Client: The target is a nucleotidyltransferase domain protein from Clostridia, and the binder is a nanobody.

Target sequence: MNSIHDILLGFSQDVKRILGDKLTKIILYGSYARGEERVNSDIDIMILTTLTEAEIEKVETTVFDLAFDYEMRYFVEISVIIKNEEHFNYWLGALPFYDNVKKEGILING

Starting binder: QVQLQESGGGLVQAGGSLRLSCAASGNISSNDMYGWYRQAPGKEREFVAAIITPRFKDYADSVKGRFTISRDNAKNTVYLQMNSLKPEDTAVYYCASVDDHYWGQGTQVTVSS

Here is the predicted structure of the unmutated complex.
């Protein structure tokens, strides 16, 4: 499993195992989504979930540890942000970062 | 629950500088996203700057290179350093806790020509 698509497919399946039905979307964004990545570019991932912010805080370490395992196994850098989907949608139009994720992002899981 | 208190606004001549502060209190995570927004008379509130992650900050094109957002975790305070101010920067500036959907009361910045 050496292609970026294979790595991200495996990662997304493991995230689904952690979050179950609370997972709504896994989105690739940033330079990898635009095809502008360089040798040391991070793989930028946003995970959207129905979990509340308090619930996200309880699972973040597990997801960040998963990302770290992938980084070590495949020699990549993965940057993960986990947010509630309703919160993400609330800020659309008012937070350019979220607007860019929506505009340029590539849905991995669905 | 997060509470936000802005300070540091005032009257300044064009070309001058101001530093706005946003003191956050309550249940605060060091990874919370914060932003600065502004609203001029007769206009809608617009994005100025945000701390997205500890290592990633975003700015409106109109303020890039002039404004700097920063955070002092020990003081739970977010700052907006505004340099090379222009009359079009005149507005009420609001601090926002992005994660908690909460806004401060605002602080007036007036830049005279």
């Amino acid at each position: 499993m050496n292609s970026i698509h294979d790595i991200l497919l495996g990662f997304s399946q493991d995230v689904k195992r952690i979050l179950g039905d609370k997972l709504t979307k896994i989105i690739l964004y940033g330079s990898y989504a635009r095809g502008e990545e360089r040798v040391n570019s991070d793989i930028d991932i946003m995970i959207l979930t129905t979990l509340t912010e308090a619930e996200i805080e309880k699972v973040e370490t597990t997801v960040f540890d998963l990302a770290f395992d992938y980084e070590m196994r495949y020699f990549v850098e993965i940057s993960v942000i986990i947010k509630n989907e309703e919160h993400f949608n609330y800020w659309l139009g008012a937070l350019p970062f979220y607007d860019n994720v929506k505009k340029e992002g590539i849905l991995i899981n669905g | 629950q997060v509470q936000l208190q802005e300070s540091g606004g005032g009257l300044v001549q064009a070309g001058g500088s101001l530093r706005l502060s946003c003191a956050a209190s309550g249940n605060i995570s060091s990874n919370d996203m914060y932003g600065w927004y502004r609203q001029a008379p007769g206009k809608e509130r617009e994005f100025v700057a945000a701390i997205i992650t500890p290592r990633f900050k975003d700015y409106a094109d109109s303020v890039k290179g002039r404004f700097t957002i920063s955070r002092d975790n020990a003081k739970n305070t977010v700052y907006l350093q505004m340099n090379s101010l222009k009359p079009e920067d005149t507005a009420v500036y609001y601090c926002a806790s992005v994660d908690d959907h909460y806004w401060g009361q605002g602080t007036q910045v007036t830049v005279s020509s």

Where is the site?

Consultant: On a mostly helical surface with acidic and aromatic patches. Numbering is sequential along each chain, and mutations are always the binder's. Nothing here has been made or assayed; structures and outcomes are all predictions.

Client: The starting binder is the incumbent. Do S97Y, V98A and D99Q weaken or strengthen association?

Consultant: They are predicted to weaken it. Binder A98 keeps its backbone hydrogen bond to target W91, but Q99 gives up the salt bridge to target K83, a possible cause.

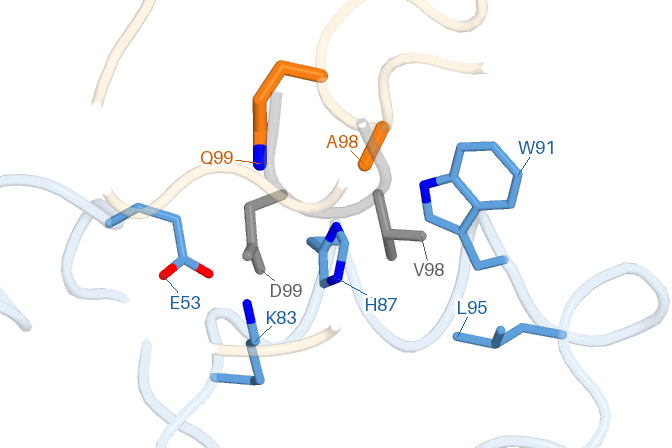
V98A and D99Q near target K83 and W91, with old side chains gray, new ones orange and target residues blue. The close-ups each come from a single predicted structure, whose polar contacts are dashed; the text follows the consensus of the predictions, so the two can differ.

Client: How would you describe the impact of M33D, R55N and V98Y?

Consultant: Negative, the predictions say. Binder D33 trades packing against target K83 and Y98 for a salt bridge to K83, while N55 loses one to target D42. The new tyrosine reaches target L95, apparently without compensating.

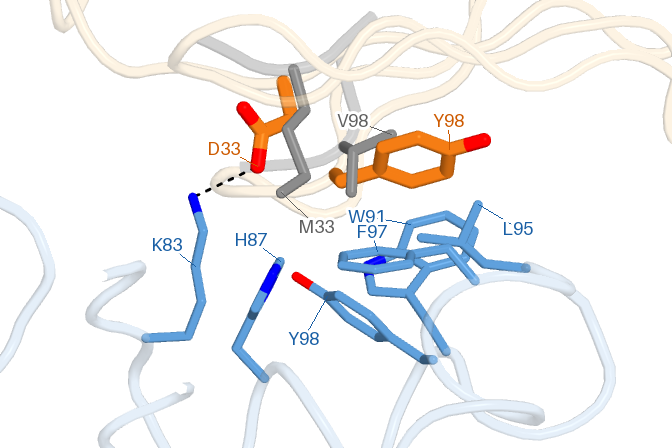
V98Y and M33D near target K83, W91 and L95.

Client: Is binding lost with I52L, R55S, D58E and D99S?

Consultant: Yes, predicted binding falls sharply. Two salt bridges are removed, but no reliable pose emerges, so contacts cannot identify the cause.

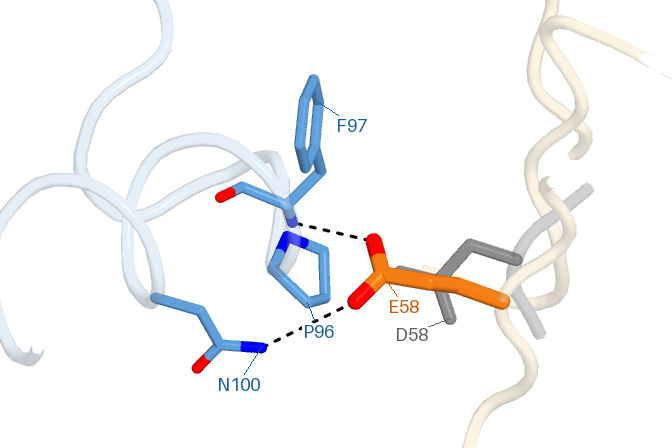
D58E near target P96 and F97.

Client: Do V98Q and H101Q weaken or strengthen association?

Consultant: They greatly weaken it in the model, and the binder shifts. Both positions lose their packing on target W91, and the histidine's hydrogen bond to target H87 goes. Polar glutamine probably covers that aromatic patch poorly.

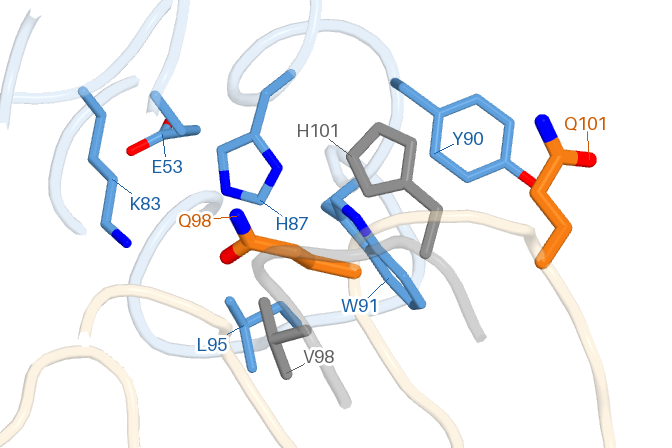
V98Q and H101Q near target H87, Y90 and W91.

Client: What is the impact of R55N and D99N?

Consultant: Negative, by prediction. Both salt bridges, to target D42 and K83, disappear. Binder N99 still hydrogen-bonds to K83, but without charge attraction.

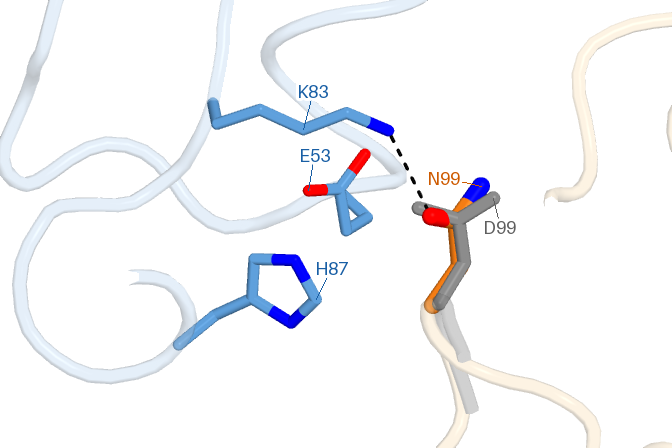
D99N near target E53 and K83.

Client: Is binding lost with S29D, F56H, D58A and H101R?

Consultant: Yes, a steep decline is predicted. Binder D29 sits near target E57 and E60, which likely repel it. Binder R101 keeps target Y90 but loses H87 and W91.

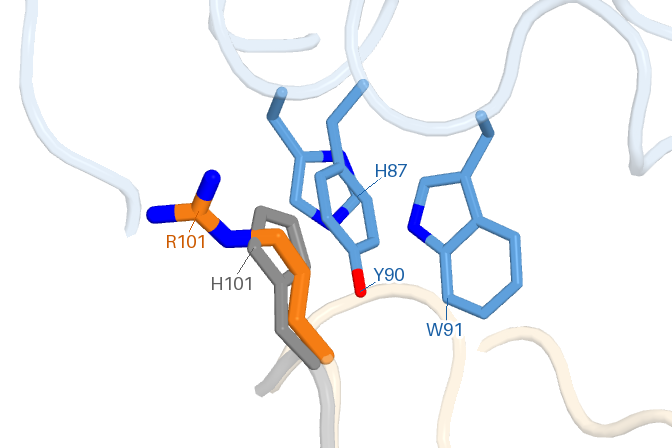
H101R near target H87, Y90 and W91.

Client: Do V98F and D99T weaken or strengthen association?

Consultant: Neither, as modelled, so the incumbent stays. Binder T99 loses the bridge to target K83 but also escapes repulsion from E53. Binder F98 covers target W91 and L95, perhaps offsetting any cost.

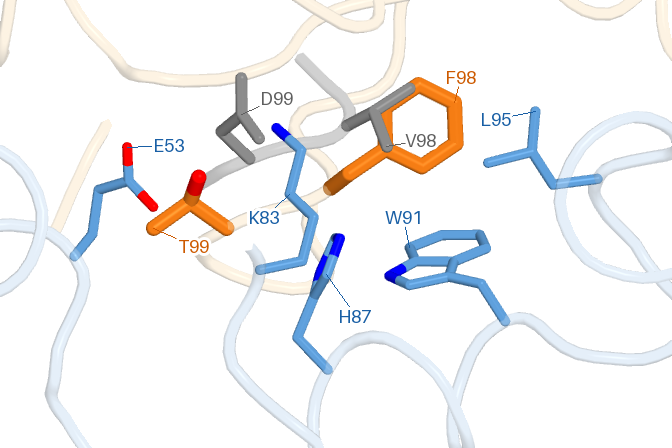
V98F and D99T near target K83, W91 and L95.

Client: How would you describe the impact of I52L and S97Y?

Consultant: Strongly negative in the prediction, with no dependable pose. Both designs containing I52L behave this way, hinting that isoleucine's shape matters against target F97, though neither isolates it.

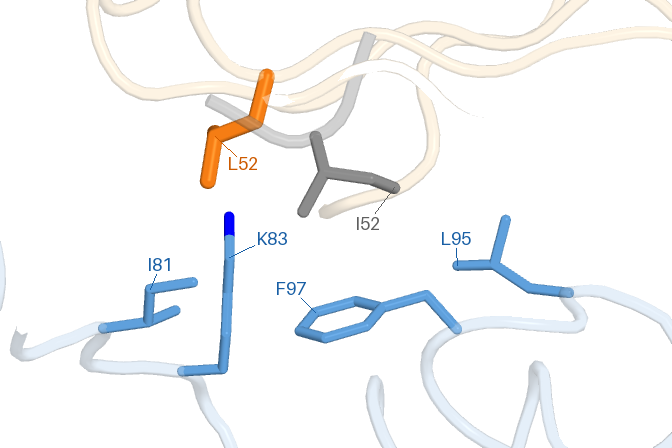
I52L near target L95 and F97.

Client: Is binding lost with M33I, D100Y and H101D?

Consultant: No, a gain is predicted, and this becomes the incumbent. Binder Y100 packs against target E53, where aspartate made no lasting contact; removing a charge beside that glutamate plausibly helps. Binder I33 keeps methionine's contacts, while D101 retains only target Y90.

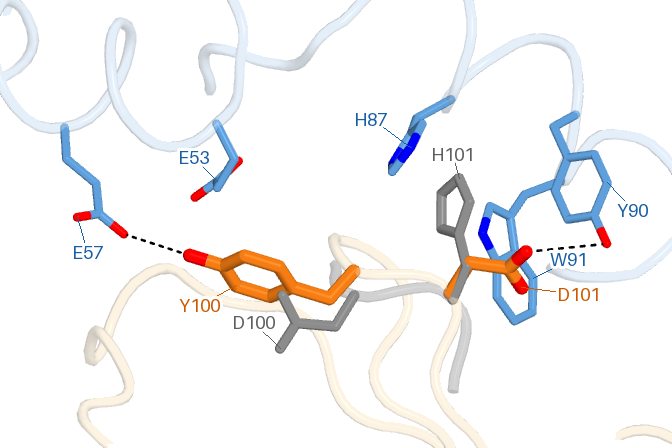
H101D and D100Y near target E53 and Y90.

Client: Do I33L, T53V and F56M weaken or strengthen association?

Consultant: They weaken it greatly, by prediction. Binder L33 moves from target K83 toward L95, and binder N31 loses hydrogen bonds to target E60 and K83. The other two keep their partners, so subtle shape changes may be responsible.

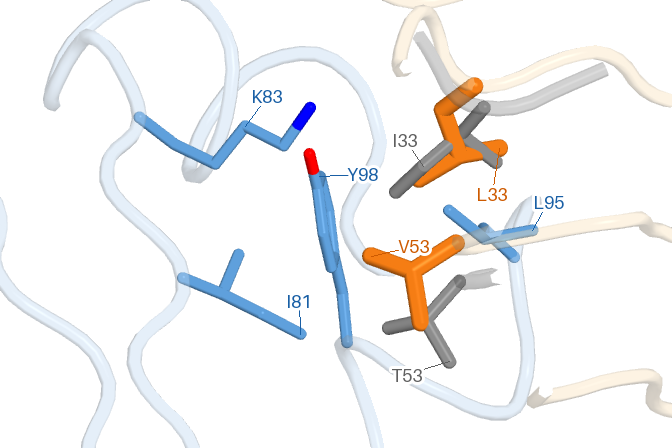
I33L and T53V near target I81, K83 and L95.

Client: What is the impact of F56N and D101G?

Consultant: Negligible, as computed; the incumbent stands. Packing on target F97 and Y90 fades at these positions, but binder I33 picks up F97, possibly compensating.

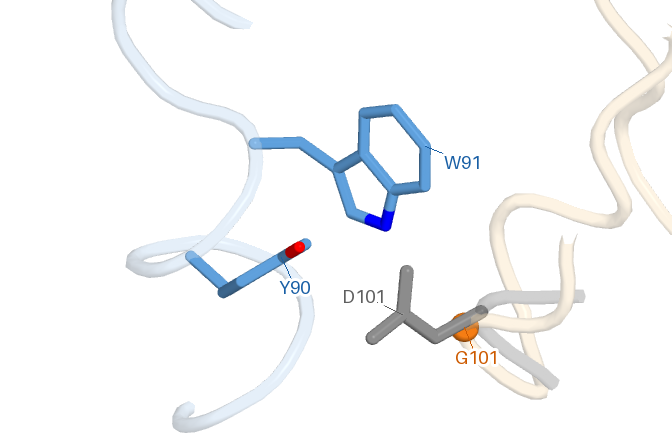
D101G near target Y90 and W91.

Client: Is binding lost with N31R and Y34M?

Consultant: No, it is predicted to hold, leaving the incumbent in place. Binder R31 turns a hydrogen bond with target E60 into a salt bridge and reaches F64, without evident benefit. Binder position 34 stays off the interface.

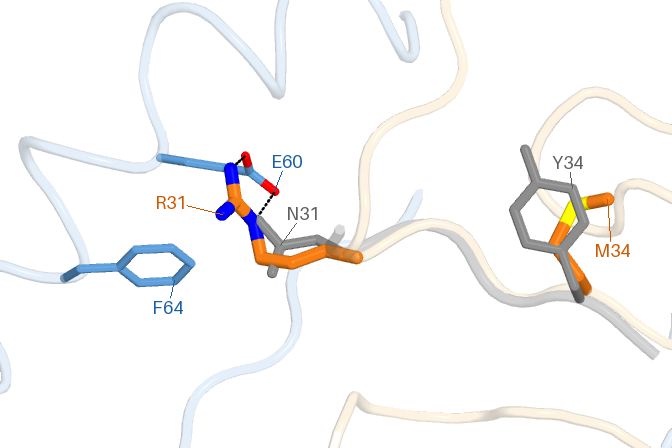
N31R and Y34M with target E60 and F64.

Client: Do S29N, D32S, Y34M and F56L weaken or strengthen association?

Consultant: They are predicted to strengthen it, giving a new incumbent. Binder S32 removes a negative charge near target E53 and E57, and N29 hydrogen-bonds to target E53 and E60. Neutral polar groups seem to suit this acidic patch. Binder L56 still packs against target F97.

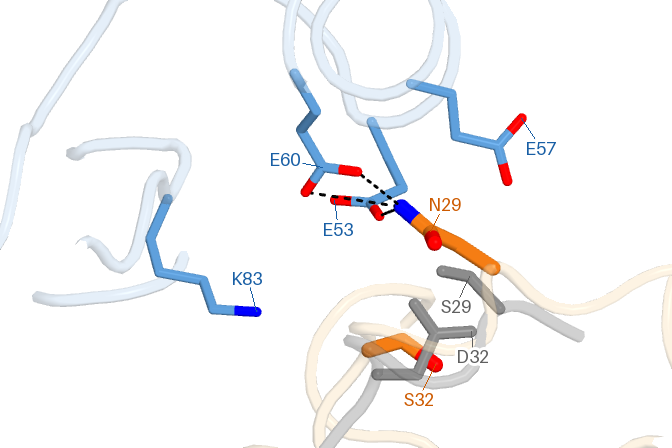
S29N and D32S near target E53, E57 and E60.

Client: How would you describe the impact of T53Q and D99S?

Consultant: Negative, in the model. Binder Q53 adds a hydrogen bond to target S79, but S99 reduces the bridge with target K83 to a hydrogen bond and loses a backbone bond to H87, which may outweigh it.

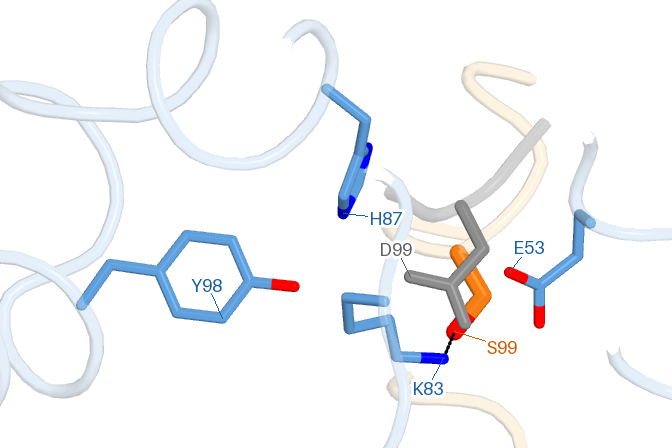
D99S near target K83 and H87.

Client: Is binding lost with T53S and S97Q?

Consultant: No, predicted binding improves, and this takes over as incumbent. Neither new residue touches the target much, so the benefit may be indirect: binder N31 reaches target F64, binder I52 reaches L95, and binder Y100 hydrogen-bonds to the backbone of A54.

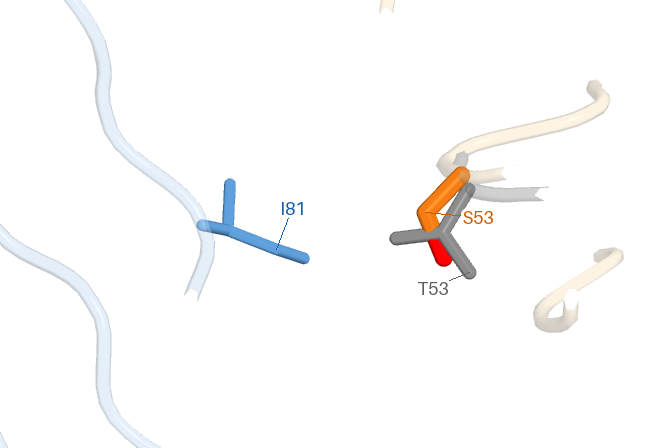
T53S near target I81.

Client: Do N29E, S53N, D99E and Y100L weaken or strengthen association?

Consultant: The prediction is that they weaken it. Binder E29 brings like charge beside target E57, and L100 loses tyrosine's hydrogen bonds to target A54 and E57. Binder E99 preserves the salt bridge.

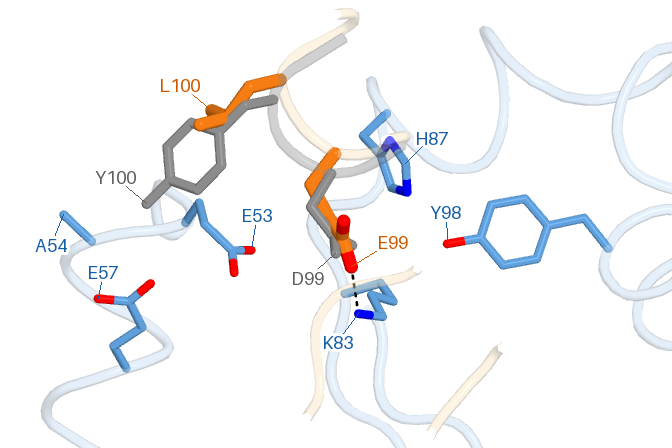
D99E and Y100L near target E53, E57 and K83.

Client: What is the impact of Y100F and D101A?

Consultant: Negative, as predicted. Binder F100 still packs against target E53 but lacks the hydroxyl for bonding to A54 and E57. That is a likely cost, although A101, now against target Y90 and W91, changes too.

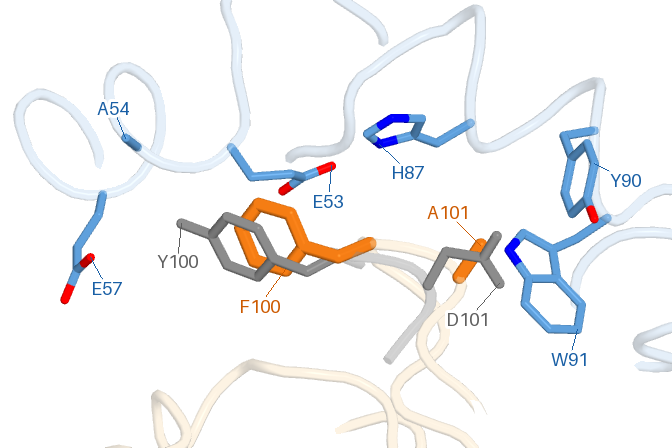
Y100F and D101A near target A54, E57 and W91.

Client: Is binding lost with N31Y and I52W?

Consultant: Yes, modelled binding drops steeply. Binder Y31 loses the hydrogen bond to target E60, W52 loses target L95, and binder L56 and D58 let go of target F97. The bulkier rings may fit poorly.

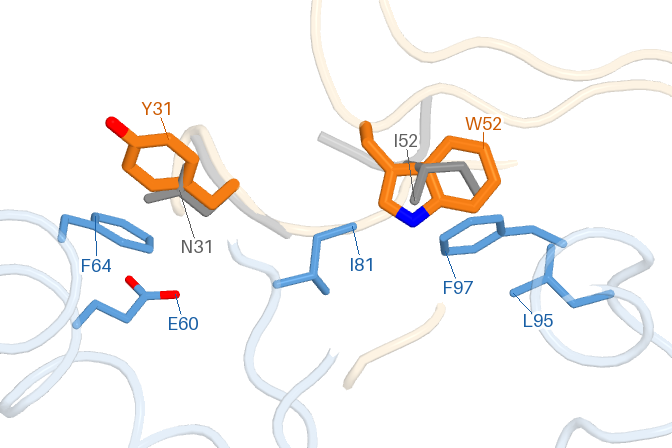
N31Y and I52W near target E60, L95 and F97.

Client: Which design is best overall?

Consultant: The incumbent carrying S29N, D32S, M33I, Y34M, T53S, F56L, S97Q, D100Y and H101D. It has a confidently modelled interface and is predicted to bind far better than the start.

Final sequence: QVQLQESGGGLVQAGGSLRLSCAASGNINSNSIMGWYRQAPGKEREFVAAIISPRLKDYADSVKGRFTISRDNAKNTVYLQMNSLKPEDTAVYYCAQVDYDYWGQGTQVTVSS

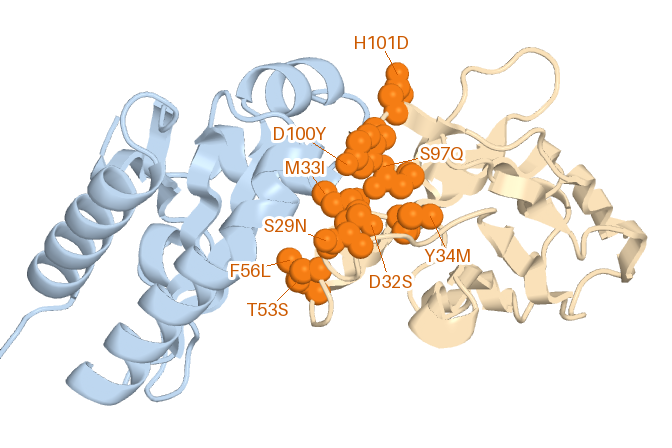
The final complex, target pale blue and binder pale orange, with changed side chains as orange spheres.

Client: What does this target want from a binder?

Consultant: The predictions favor hydrophobic cover for target W91, L95 and F97, supplied by binder I33, I52, L56 and V98 together with framework Y37, F47 and W103, which no design varies. Facing target E53, E57 and E60, they favor neutral polar residues at binder positions 29, 31 and 32, and tyrosine at 100. Aspartate at binder 99 pairs with target K83, though one design does as well without it.

They disfavor acids at binder 29, glutamine at 98, leucine or tryptophan at 52, and losing the hydroxyl at 100. Every design combines mutations, so each preference remains an inference.